# Mutating a nanobody against a DUF1858 protein

Our target is a DUF1858 domain-containing protein from Carnobacteriaceae, or possibly one domain of it. The site is mostly helical, with methionines and phenylalanines among polar and positively charged residues. Our binder is a nanobody, numbered sequentially along its chain rather than by an antibody scheme.

Target: MKEISLNDTVYDTVSKHPEVREVIVGLGFSPLRDDKMLQTAGRMMTLGKAAKQFGISYETIVTTMQNNGFQVKEKHL

Starting nanobody: QVQLQESGGGLVQAGGSLRLSCAASERIGDDFVMGWFRQGPGKEREFAAAILWPFGMTYYADSVKGRFTISRDNDKNTVYLQMNSLKPDDTAVYYCAAGELVPDATIYSPEEYDYWGQGTQVTVSS

Predicted complex (target, then binder):
């Protein structure tokens, strides 16, 4: 099972697992489909920080990632 | 050309609060950062807080985390800095800054920012 960390930057996560980009976009981060924004804002944000700030539950993230073949390393936000 | 106008500075007792505002003369764009730097007496200009325009992600210097809150009003091209639990060490000229985000740059360095306000004085007395 592939694993992601909520504490890695979005840029690093997508670099390791390019298929995750569209999963993250689908969580509400459609500007990250733009390569420039992934290379700028994506280096400054983590999925965990974004989820906390925008009210995306840990359960939603875990379910979404598991449905796409990823385990989430952390047990909470 | 974007112009930044700060307001809200002043004199306050330790433990008090102030709210700074910074209005941009026009929308800065989609891939921009706005933030606040401060320069205390005899010190170098240092990062205080920033907000990334994509998504509104916020970032703080360790020295102000938990006490300061940066926020924005997209409709007014304005950012705010709510400063609570102020200490004498917070005494500084506070500068609003804005700049385009670029790869490998850091929001913590003044060099990242293309536009600067003239600064507003915050003085925190004992």
């Amino acid at each position: 099972m592939k694993e992601i960390s909520l504490n890695d930057t979005v840029y690093d996560t997508v670099s390791k697992h390019p298929e995750v980009r569209e999963v993250i976009v689908g969580l509400g981060f459609s500007p990250l489909r733009d390569d420039k924004m992934l290379q700028t804002a994506g280096r400054m944000m983590t999925l965990g920080k974004a989820a906390k700030q925008f009210g995306i539950s840990y359960e939603t993230i875990v379910t979404t990632m598991q449905n796409n073949g990823f385990q989430v390393k952390e047990k909470h936000l | 050309q974007v112009q930044l106008q700060e307001s809200g500075g002043g004199l306050v007792q330790a433990g008090g609060s102030l709210r700074l505002s910074c209005a941009a003369s026009e929308r800065i764009g989609d891939d921009f950062v706005m933030g606040w730097f401060r320069q205390g007496p005899g010190k170098e200009r240092e990062f205080a807080a920033a907000i990334l325009w994509p998504f509104g992600m916020t970032y703080y210097a360790d020295s102000v985390k938990g006490r300061f809150t940066i926020s924005r009003d997209n409709d007014k091209n304005t950012v705010y800095l709510q400063m609570n639990s102020l200490k004498p060490d917070d005494t500084a000229v506070y500068y609003c800054a804005a700049g385009e985000l670029v790869p490998d740059a850091t929001i913590y360095s003044p060099e990242e920012y293309d536009y600067w306000g003239q600064g507003t004085q915050v003085t925190v007395s004992s």

Every structure and outcome here comes from computer prediction, and nothing has been measured at the bench.

At the start, the nanobody's CDR2 loop lies against target Pro31, Leu32, Met44, Met45, Lys49, Phe54 and their neighbours. CDR3 reaches the target's Lys36 to Met44 stretch, and CDR1 touches target Thr40. Mutations are always in the nanobody, and we compare each mutant with the parent sequence, the best design so far.

## Pro54Thr and Glu112Ser

This pair is expected to help, and both mutations carry forward. In CDR2, Pro54 rested on target Ala41, whereas threonine reaches target Pro31 and Met37. Nanobody Asp31 trades its hydrogen bond to target Thr40 for a salt bridge with Lys36, and nanobody Asp104 loses its bridge to Arg43. Position 112 makes no lasting contact either way, so position 54 is the likelier cause, though it isn't isolated.

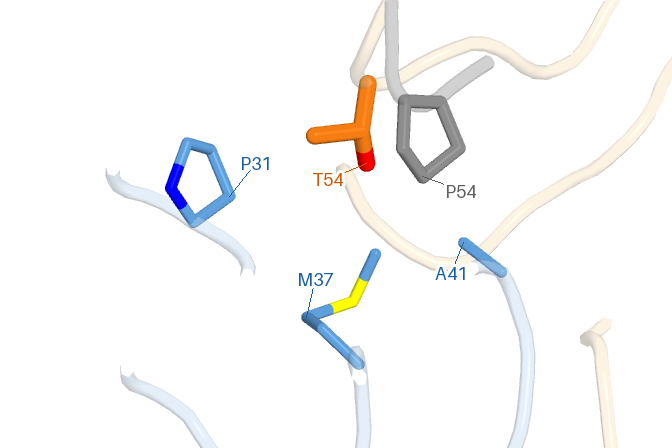
Pro54Thr beside target Pro31, Met37 and Ala41, with the old side chain gray, the new one orange and the target's residues blue. These views use one predicted model apiece and draw its polar contacts as dashes; the description keeps to bonds found in a majority of the models.

## Gly56Tyr and Thr58Ile

Here we predict far worse binding, and the mutant cannot be placed reliably on the target. Nanobody Thr58 hydrogen-bonded to target Lys49 and Gln53, and isoleucine lacks its hydroxyl. Tyrosine adds bulk where Gly56 only brushed target Gln53 and Phe54. Either could be responsible.

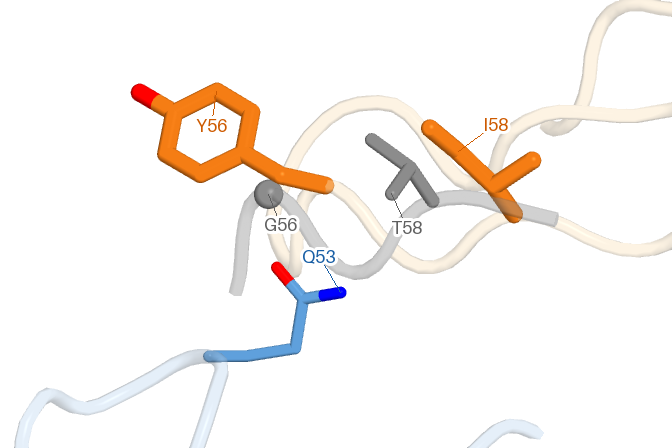
Thr58Ile and Gly56Tyr near target Gln53.

## Thr54Ser, Phe55Tyr, Tyr59Leu and Leu101Gln

These are expected to hurt badly, leaving no trustworthy pose. Nanobody Phe55 sat among target Phe29, Pro31, Leu32, Ala41 and Met45, and Leu101 against target Thr40 and Ala41. Both become more polar, while positions 54 and 59 shrink. Weakened nonpolar packing is a plausible explanation.

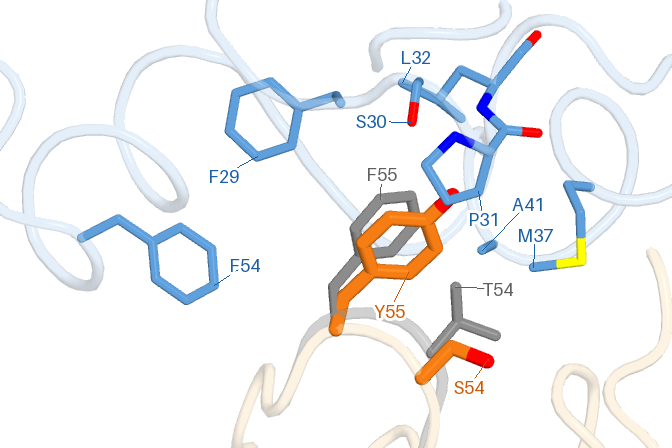
Phe55Tyr and Thr54Ser, laid onto the parent's pose, near target Phe29, Pro31, Leu32 and Met37.

## Asp31Ser, Phe55Asp, Thr58Glu and Tyr59Ser

Predicted binding is much worse, with no dependable arrangement for the complex. Aspartate at 55 would put a charge in a greasy pocket. The mutant also gives up the Asp31 side chain that paired with target Lys36 and the Tyr59 ring that lay on target Met44 and Lys49, so we can't assign blame.

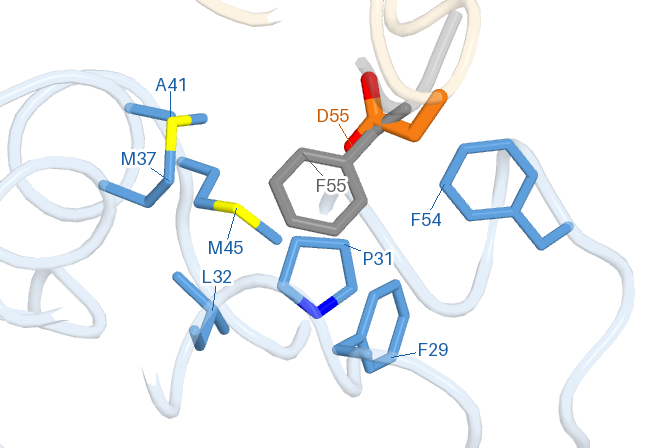
Phe55Asp, laid onto the parent's pose, among target Phe29, Pro31, Leu32 and Met45.

## Thr54Val

This mutation is predicted to bind better and joins the parent sequence. Valine touches target Pro31 and Met37, just as threonine did. The shape is nearly the same, but a methyl replaces the hydroxyl, which probably suits those nonpolar neighbours.

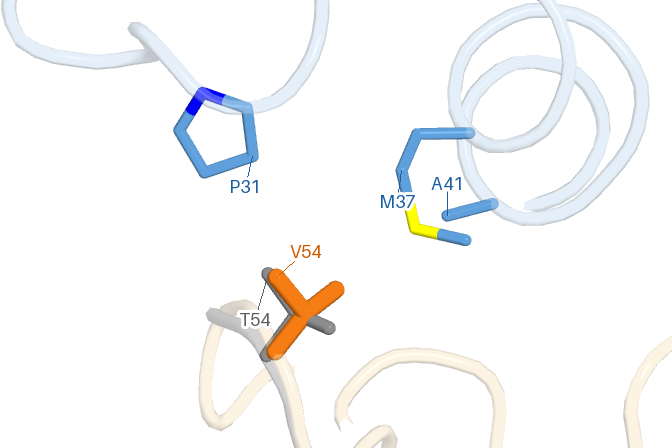
Thr54Val next to target Pro31, Met37 and Ala41.

## Asp30Ser, Leu52Met, Gly56Thr and Tyr59Gly

We expect this set to hurt severely, and its pose is uncertain. Glycine removes the whole Tyr59 side chain, with its packing and its hydrogen bond to the backbone of target Met44. That is a natural suspect, but nanobody Leu52, against target Ala41, and Gly56, beside Gln53, change too.

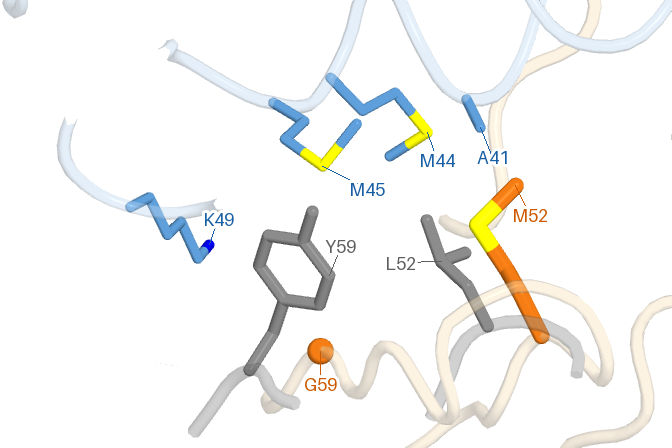
Leu52Met and Tyr59Gly near target Ala41, Met44, Met45 and Lys49.

## Val33Ile and Ala105Pro

Predicted binding is about the same, so the parent sequence stays. In CDR3, proline meets target Thr40, Arg43 and Met44, where alanine had no stable contact. In CDR1, Ile33 now grazes target Met44. Notice that added contact need not bring a gain.

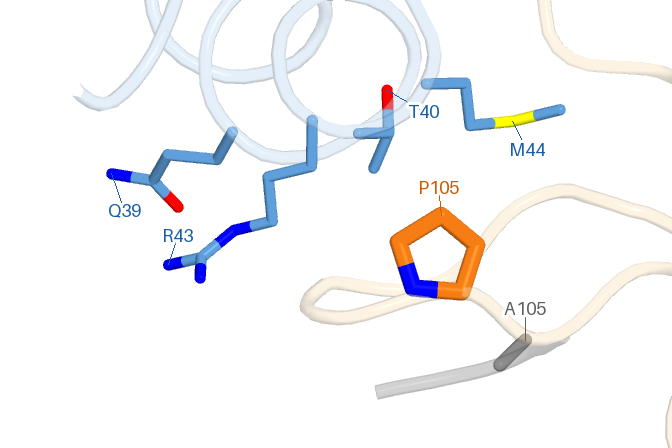
Ala105Pro beside target Gln39, Thr40, Arg43 and Met44.

## Val33Ile and Val102Ala

Together these are expected to help, and we keep both. Ile33 again grazes target Met44, and position 102 only skims Thr40, before and after. Nanobody Leu101 gains packing on target Met44, while Phe55 exchanges target Ala41 for Phe54. Since Val33Ile brought no gain alongside Ala105Pro, the smaller alanine at 102 may matter, perhaps by letting CDR3 settle.

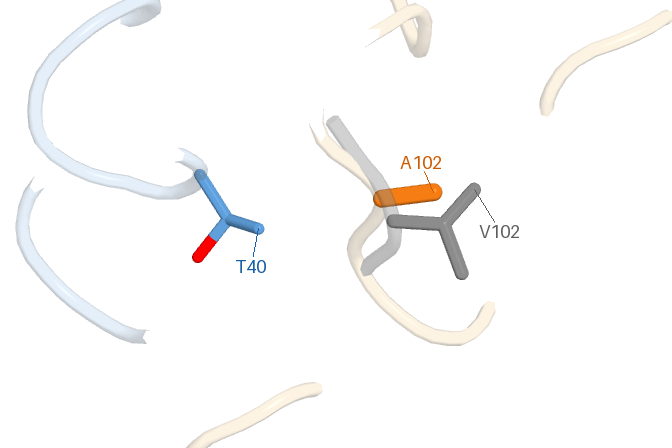
Val102Ala near target Thr40.

## Asp30Gly, Ile33Val, Ala102Val and Thr106Asp

This mutant is predicted to bind worse. It undoes the previous pair, and positions 33 and 106 lose their light contact with target Met44. Nanobody Leu52 also leaves Met44, and Met57 leaves target Met45. Poorer coverage of these methionines may be the cost.

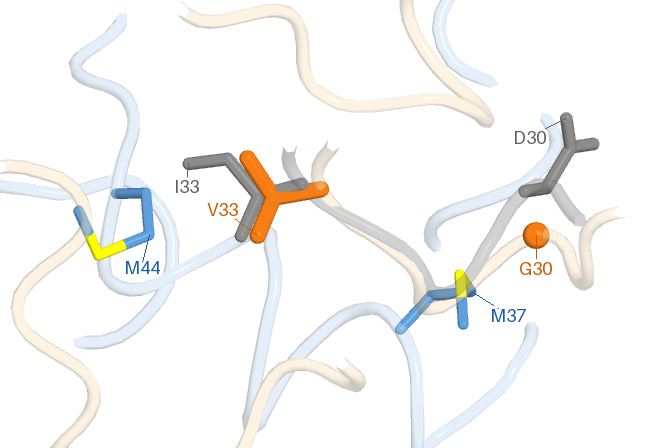
Asp30Gly and Ile33Val near target Met37 and Met44.

## Phe55Tyr

One added hydroxyl is expected to hurt greatly. Tyrosine keeps most of the phenylalanine's contacts and even hydrogen-bonds to the backbone of target Phe29, but it loses target Leu32. The pocket seems to prefer a purely nonpolar ring, despite the new bond.

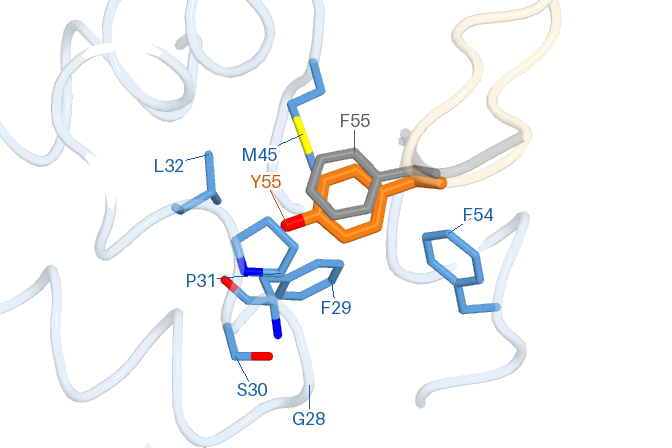
Phe55Tyr among target Phe29, Pro31, Leu32, Met45 and Phe54.

## Leu52Phe and Tyr59Phe

The prediction is for far worse binding. Position 52 still touches target Ala41 and Met44, but nanobody Leu101 loses both, possibly crowded by the new ring. Phe59 lies on target Met44, without tyrosine's hydrogen bond or its packing on Lys49. We can't separate the two effects.

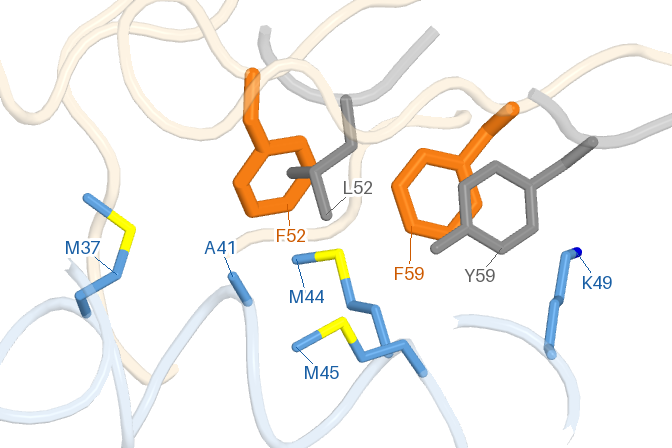
Tyr59Phe and Leu52Phe near target Ala41, Met44, Met45 and Lys49.

## Gly56Tyr and Thr106Ile

These are expected to hurt. Tyr56 hydrogen-bonds to target Gln53 through backbone, so its ring adds no evident packing, and Ile106 loses threonine's faint contact with target Met44. The contacts explain little here, though the loop may favor glycine's flexibility.

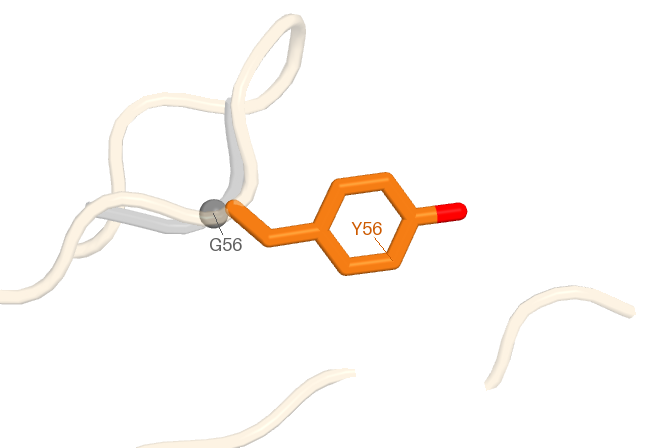
Gly56Tyr, with no target residue close enough to be drawn.

## Met57Glu and Ala102Asp

Much worse binding is predicted. Glu57 gains a salt bridge to target Lys49 and a hydrogen bond to Gln53, but gives up methionine's packing on target Ala50 and Phe54. Nanobody Thr58 loses its bond to Lys49, and Asp102 merely skims target Thr40. The new polar bonds probably fail to repay the lost packing.

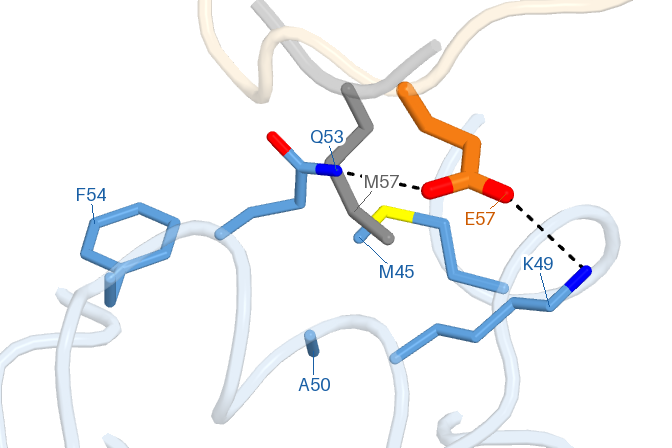
Met57Glu among target Met45, Lys49, Ala50, Gln53 and Phe54.

## Asp30Asn, Met57Ile, Ala102Pro and Ile107Lys

This combination is predicted to bind worse. Ile57 keeps most of methionine's contacts but misses target Phe54. Lys107 still lies on target Met44, now bringing a charge to a nonpolar neighbour, and nanobody Pro103 leaves target Thr40. No single cause stands out.

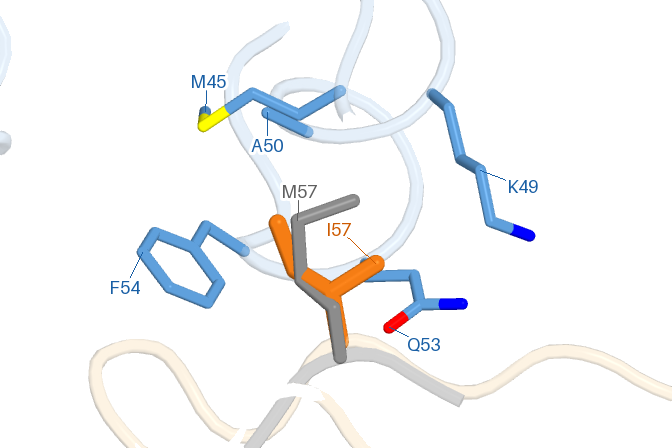
Met57Ile beside target Met45, Lys49, Ala50, Gln53 and Phe54.

## Tyr59Met

On its own, this mutation is expected to hurt a great deal. Tyrosine hydrogen-bonded to the backbone of target Met44 and rested on Lys49, while methionine holds no lasting contact. A flexible chain apparently cannot stand in for the broad ring.

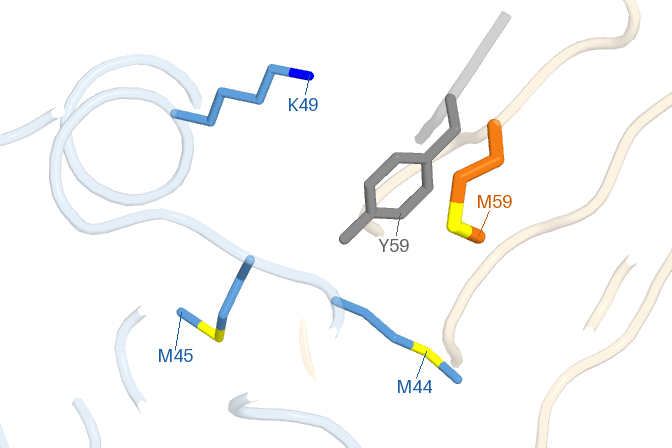
Tyr59Met near target Met44, Met45 and Lys49.

## Met57Ile, Tyr59Trp, Ala105Leu and Thr106Asp

This mutant is predicted to bind better and becomes the parent sequence. Trp59 covers both target Met44 and Lys49, without tyrosine's hydrogen bond. Ile57 rests on target Met45, Lys49 and Ala50, and nanobody Ile33 now packs against Met44. Leu105 only grazes the target, and Asp106 makes no stable contact. Met57Ile and Thr106Asp each appeared in a poorer mutant, so the larger ring is a plausible contributor, but it is never tried alone.

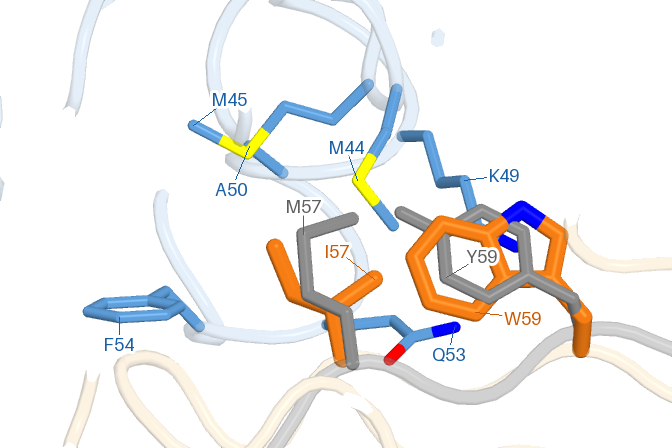
Met57Ile and Tyr59Trp against target Met44, Met45, Lys49 and Ala50.

## The resulting design

That mutant is our best overall, predicted to bind far better than the starting nanobody, with a confidently modelled interface. It carries Val33Ile, Pro54Val, Met57Ile, Tyr59Trp, Val102Ala, Ala105Leu, Thr106Asp and Glu112Ser.

Final nanobody: QVQLQESGGGLVQAGGSLRLSCAASERIGDDFIMGWFRQGPGKEREFAAAILWVFGITWYADSVKGRFTISRDNDKNTVYLQMNSLKPDDTAVYYCAAGELAPDLDIYSPESYDYWGQGTQVTVSS

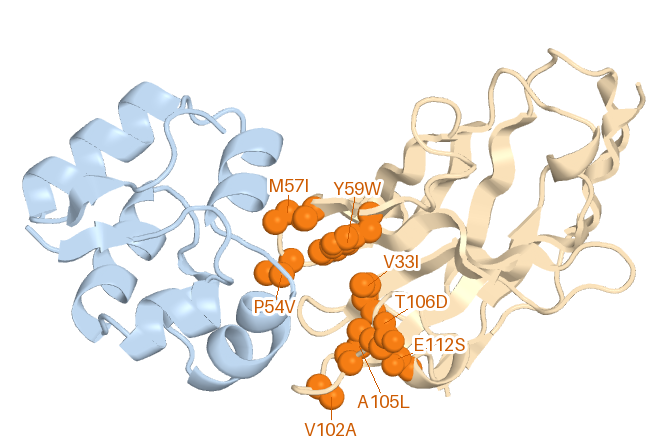
The final complex, with the target pale blue, the nanobody pale orange and side chains that differ from the start as orange spheres.

## What this target wants

The predictions favor nonpolar packing, led by CDR2. They favor phenylalanine at nanobody position 55, among target Phe29, Pro31, Leu32, Met45 and Phe54, and valine at 54, against Pro31 and Met37. Position 57 suits methionine or isoleucine, and 59 a large aromatic, tyrosine or tryptophan. Nanobody Ile33, Leu52, Trp59, Leu101 and Ile107 together surround target Met44. Thr58 supplies hydrogen bonds to target Lys49 and Gln53, and small residues appear preferable at 56 and 102.

The clearest things to avoid are a hydroxyl on the ring at 55 and loss of the ring at 59. Charge at 55 or 57 also looks unfavorable, though it comes only with other mutations. And be wary of trading packing for polar bonds: nanobody Asp31's salt bridge to target Lys36 appears in several mutants predicted to bind worse, and the final design does without it.